# A minibinder interface on Rru_A2144

The binder covers a surface of Rru_A2144, a UPF0386 protein from Rhodospirillum rubrum, where a run of four arginines lies beside a hydrophobic patch of leucine, proline and methionine.

Target sequence: MTISRTEQRVLHVLALGGRILHERGEGPKITTITCVTRDGLILADCDLAVFSRLRRRRLIESRAGGPYRLSPLGRAMVRPQSDNQGHITC

Starting binder, 69 residues: SKRRRRRRAFNAFKRIALRLLAAKDKAGLMTALFAYMEALDEIGDDDGDDENDPDVTRTMLRIARFLSQ

Modelled complex:
Amino acid sequence: MTISRTEQRVLHVLALGGRILHERGEGPKITTITCVTRDGLILADCDLAVFSRLRRRRLIESRAGGPYRLSPLGRAMVRPQSDNQGHITC
Amino acid sequence: SKRRRRRRAFNAFKRIALRLLAAKDKAGLMTALFAYMEALDEIGDDDGDDENDPDVTRTMLRIARFLSQ
């Protein structure tokens, strides 16, 4: 499976209105992230490694340096594609 | 550099993706997209190297729109 269960949970949270907050340390690299549900709960499973894979794969994006959200591709991939067990359709 | 490797991976993917879009081959496009994602994972990230290439953005938007149909 190309997308892990944890990554799928994060994408599901973002599809329901969640965000990934980020901070940079002393350089340009993001050093801290916090995945927050729409209701303000923290998804602890979303660590920097999970975030980095989602960003690298272009499934999440930031606008003007703000919190990360689903990209258009990420939103398309969480929609019905004929299969899945973590299907996110609202 | 990783930037150059990611650009080469994108260019190769784009050639394949455009053919699959023209053929309306959703299953083939998903396979190619996952292979591209795996290539990006293998290459990794550079510090502060966030590519905002309009060609990449436009290509991914076309793919997203097709997958949403």
């Amino acid at each position: 499976m190309t997308i892990s269960r944890t990554e799928q949970r994060v994408l599901h949270v973002l599809a329901l209105g969640g965000r990934i907050l980020h901070e940079r340390g002393e350089g340009p690299k993001i050093t801290t992230i916090t995945c927050v549900t729409r209701d303000g709960l923290i998804l602890a499973d979303c660590d920097l490694a999970v975030f980095s894979r989602l960003r690298r794969r272009r499934l999440i994006e930031s606008r003007a340096g703000g919190p990360y959200r689903l990209s258009p591709l990420g939103r398309a991939m969480v929609r019905p594609q004929s299969d899945n067990q973590g299907h996110i359709t609202c | 550099s990783k930037r150059r490797r990611r650009r080469r991976a994108f260019n190769a993917f784009k050639r394949i993706a455009l053919r699959l879009l023209a053929a309306k081959d959703k299953a083939g496009l998903m396979t190619a997209l996952f292979a591209y994602m795996e290539a990006l994972d293998e290459i990794g990230d550079d510090d502060g190297d966030d590519e905002n290439d309009p060609d990449v953005t436009r290509t991914m938007l076309r793919i997203a729109r097709f997958l949403s149909q």

From the binder's second helix, L33, F34 and M37 gather around target M77, while L61 and A64 on its third helix rest on target P72. Binder D41, D45 and D50 form salt bridges within the target's arginine run, R55 to R58.

All structures and changes in binding described here are computed, and none is measured. Each variant is built on the baseline, the best design so far. Mutated positions always belong to the binder.

## The acidic loop and the flanking helices

The first variant combines L to E at position 40, D to Y at position 47 and L to V at position 61, and comes out slightly behind in the prediction. The glutamate pairs with target R58, the tyrosine turns a marginal contact into packing against target P28, K29 and I30, and the valine still meets target P72. The loss of binder D45's salt bridge to target R56 may offset these additions.

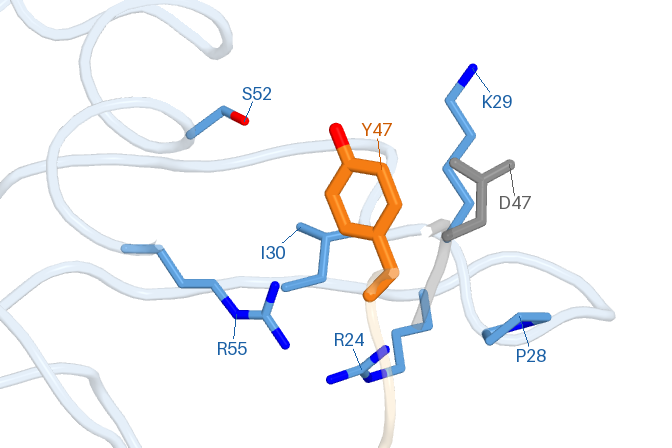
D to Y at position 47 near target R24, P28, K29 and I30, with the old side chain gray, the new one orange and target residues blue. Dashes in these pictures mark polar contacts in a single prediction; some don't hold up in repeat predictions, and the text doesn't count them.

Changing I to V at position 63 and S to Q at position 68 leaves predicted binding about the same. Either side chain at 63 only grazes target L73. The longer glutamine lies against target A76 and makes a backbone hydrogen bond with target Q81, but binder M37 loses target M77. Neither mutation is kept.

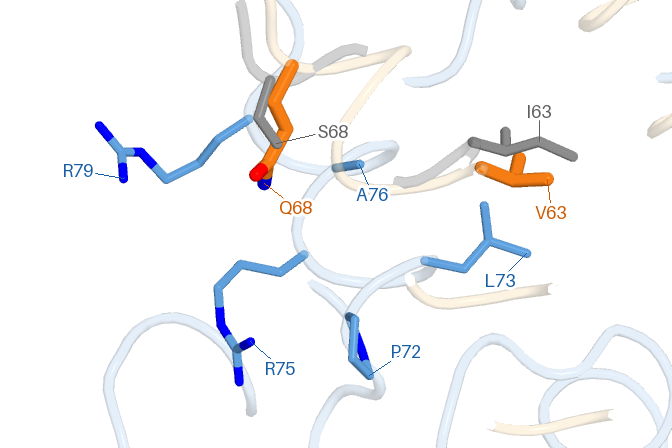
S to Q at position 68 and I to V at position 63, with target L73, A76 and R79.

D to W at position 41, together with L to Q at position 67, gives a large predicted loss. In the baseline, the aspartate bridges target R56 and R57, and the leucine has a backbone hydrogen bond with target Q81. The variant cannot be placed reliably on the target. Trading a paired charge for a bulky ring is a plausible cause, though the two mutations are not separated.

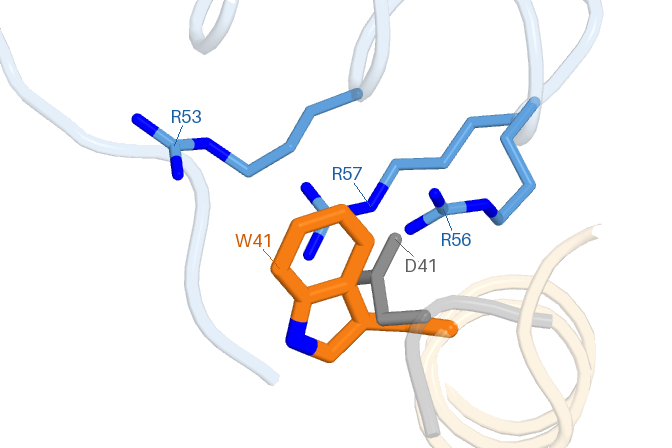
D to W at position 41, with target R53, R56 and R57.

M to R at position 30 with S to Q at position 68 is predicted to impair binding severely. Both original residues are peripheral, the methionine brushing target M77 and the serine target A76 and R79. No dependable complex emerges, and those slight contacts do not explain why.

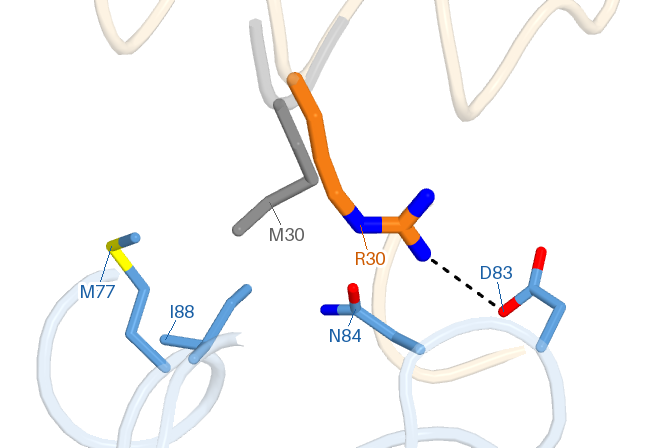
M to R at position 30, with target M77, D83, N84 and I88.

A variant with D to E at position 41 and D to Y at positions 45 and 50 comes out behind in the prediction. The glutamate keeps the salt bridge to target R57 but not R56, and the tyrosines give up bridges to target R56 and R55 for packing on target R56 and P28. The binder also shifts. Aromatic contact appears a poor substitute for charge pairing here.

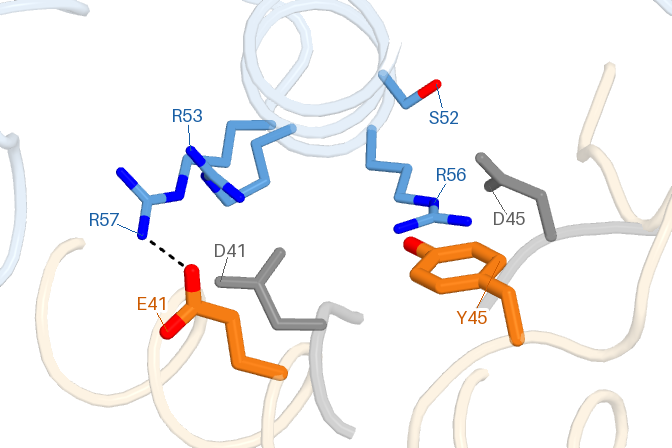
D to E at position 41 and D to Y at position 45, with target R53, R56 and R57.

L to M at position 33 and D to Y at position 47 bring a slight predicted loss. The methionine holds target L73 but loses target M77, while the tyrosine settles against target K29, I30 and R55. As in the earlier variant carrying this tyrosine, binder D45 loses its bridge to target R56, suggesting that the ring disturbs the loop. The starting design remains the baseline.

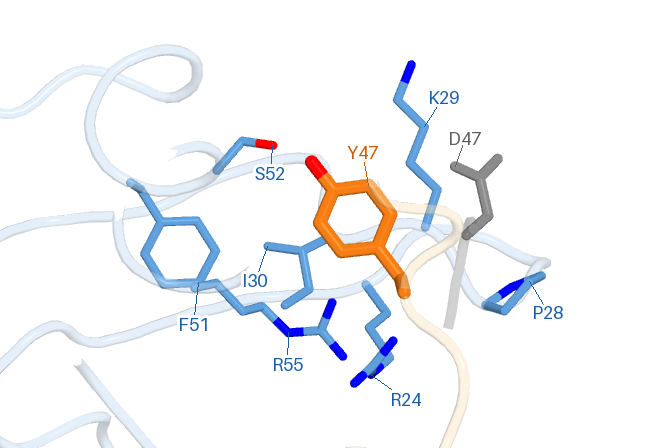
D to Y at position 47, with target K29, I30 and R55.

## Around target M77 and R58

Together, M to R at position 30, D to E at position 49 and T to K at position 57 are predicted to improve binding, and all three enter the baseline. The arginine only skims target T89, the glutamate skims target R24, and position 57 still has no stable partner. The gain may be indirect, since binder E51 acquires a hydrogen bond to target Y68. The same arginine accompanied a large loss earlier, so it cannot alone explain both outcomes.

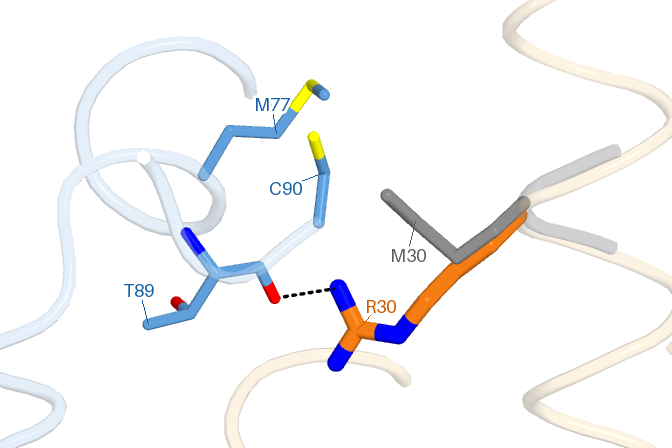
M to R at position 30, with target M77, T89 and C90.

With L to A at position 33 and S to Q at position 68, the design falls slightly behind in the prediction. The alanine touches target M77 in place of L73, the glutamine again meets target A76, and binder L40, D50 and M60 lose contacts with the arginine run. A methyl group probably fills the hydrophobic patch less well than leucine.

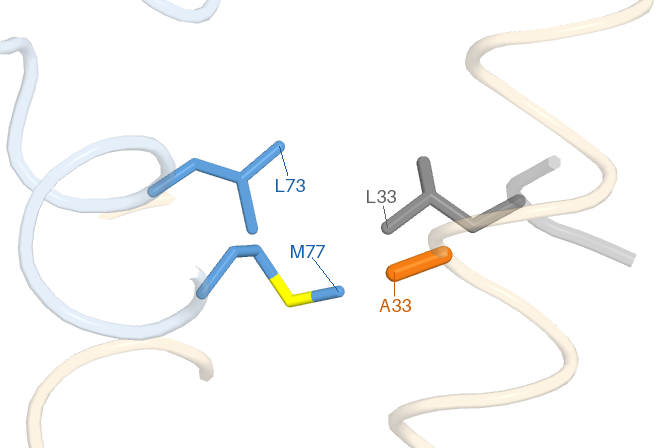
L to A at position 33, with target L73 and M77.

D to G at position 50 and V to I at position 56 yield a predicted gain and are carried forward. The isoleucine preserves packing against target R58, whereas the glycine surrenders a salt bridge to it. Nearby, binder D47 now pairs with target R55, and binder E49 forms a backbone hydrogen bond with target R58. Glycine's flexibility may let the loop fit better, although the larger isoleucine could also contribute.

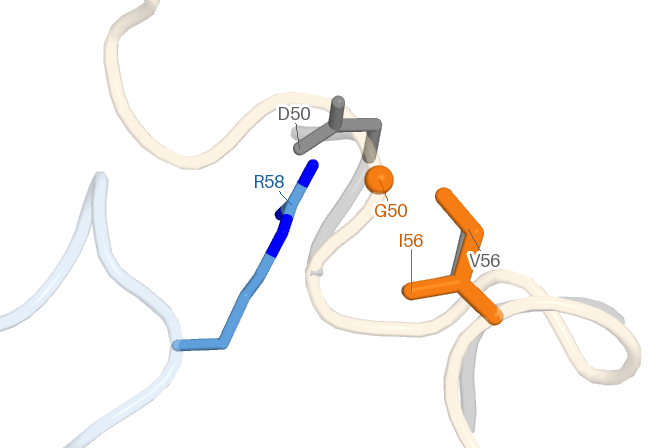
V to I at position 56 and D to G at position 50, with target R58.

F to Y at position 34 with S to Q at position 68 comes out about level in the prediction. The ring stays on target M77 and exchanges target M1 for T2 and I3. The glutamine reaches target A76 without evident benefit, and the baseline stands.

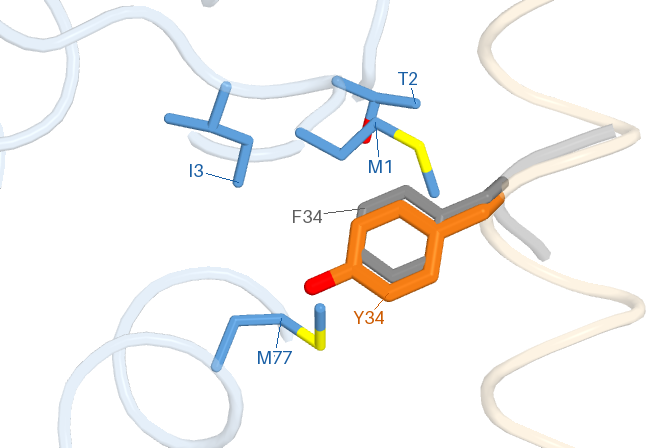
F to Y at position 34, with target M1, T2, I3 and M77.

Pairing F to Y at position 34 with I to V at position 63 also makes little predicted difference and is not retained. The tyrosine keeps target M77 and loses target M1, while the valine remains at the edge of target L73. Either aromatic residue seems acceptable at 34.

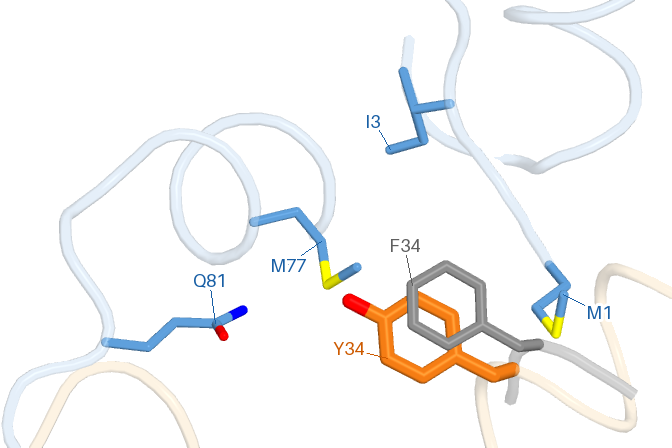
F to Y at position 34, with target M1, I3, M77 and Q81.

R to S at position 6 with F to Y at position 34 comes out ahead in the prediction and becomes the baseline. Position 6 has no lasting target contact before or after, and the tyrosine again keeps target M77. Binder Y36 and L40 gain contacts with target R58, and binder D41 adds packing against target R57. Because the other tyrosine variants are neutral, the serine is the likelier contributor, perhaps by removing a positive charge that approaches the target's arginines in several earlier variants.

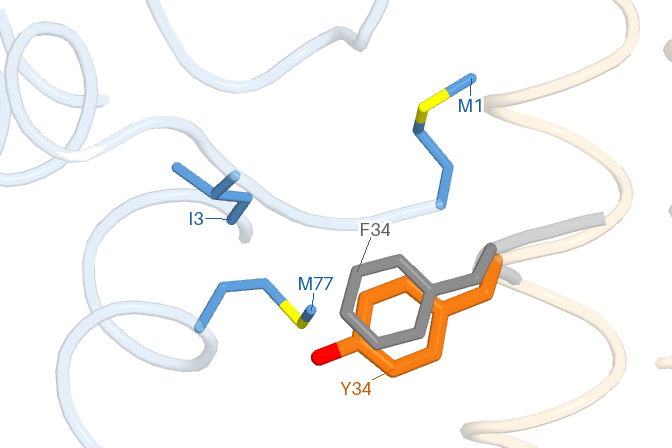
F to Y at position 34, with target M1, I3 and M77.

## The arginine run and the hydrophobic patch

R to K at position 30 and E to D at position 51 are predicted to impair binding, although both conserve charge. The lysine loses a faint contact with target P80. The glutamate bridges target R55 and hydrogen-bonds to target Y68, whereas the shorter aspartate leaves Y68 and pairs with target R58. Binder D46 also loses its bonds to target R55 and R56, so reach at 51 may help position the loop.

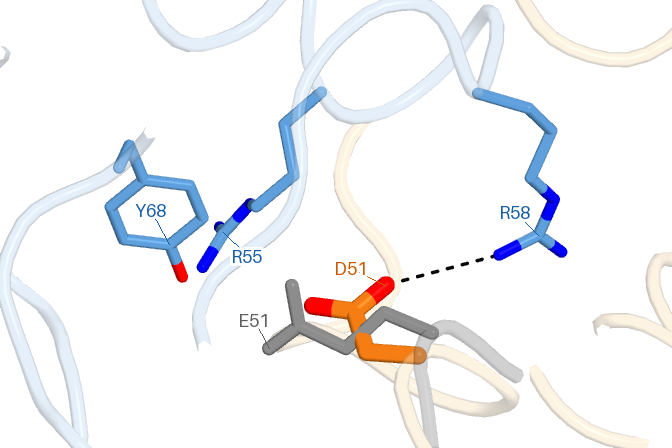
E to D at position 51, with target R55, R58 and Y68.

Combining D to S at position 46, A to I at position 64 and Q to T at position 69 produces a large predicted loss, with no trustworthy bound arrangement. Serine cannot replace the aspartate's salt bridge to target R56, and isoleucine may crowd target P72 where alanine fits. The original glutamine has no regular partner, but the individual effects remain unresolved.

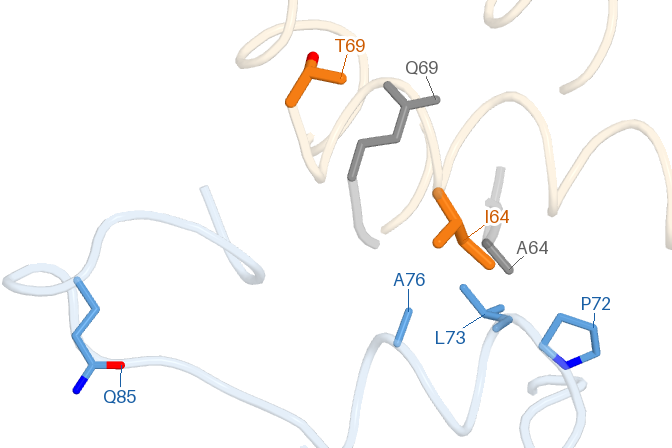
A to I at position 64 and Q to T at position 69, with target P72, L73, A76 and Q85.

M to E at position 37 and L to E at position 40 put the design far behind in the prediction. Position 37 loses target L59 and M77, while position 40 exchanges packing for a backbone hydrogen bond with target R56 and a salt bridge to target R58. Glutamate at 40 earlier accompanied only a slight loss, so placing a charge at the hydrophobic position 37 is probably the greater cost.

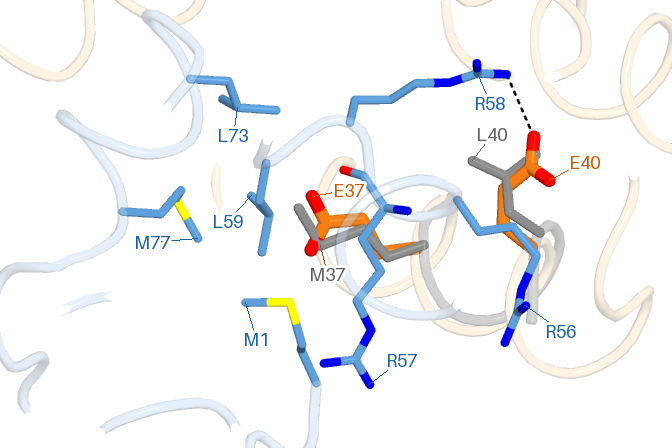
M to E at position 37 and L to E at position 40, with target R56, R57, R58, L59 and M77.

## The interface as a whole

The best design carries S6, R30, Y34, E49, G50, I56 and K57. It comes out far ahead of the start in the prediction, with a confidently modelled interface.

Final binder: SKRRRSRRAFNAFKRIALRLLAAKDKAGLRTALYAYMEALDEIGDDDGEGENDPDIKRTMLRIARFLSQ

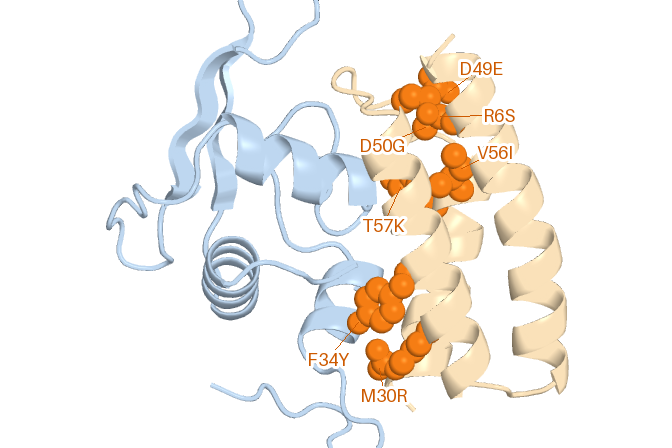
The final complex, with the target pale blue, the binder pale orange and side chains that differ from the start as orange spheres.

The predictions favor nonpolar cover for target L59, P72, L73 and M77, supplied by binder L33, M37, L61, a small A64 and either F or Y at 34. Along the arginine run they favor well-placed acids, namely binder D41, D46 and an E51 long enough to reach target Y68, supported by binder Y36 and L40 against target R58. Glycine at 50 and a neutral residue at 6 may help, though neither is tested alone. They disfavor variants that replace the interface aspartates with aromatic rings, enlarge position 64 or put a charge at 37, and they show no clear reward for extra peripheral contact at 68.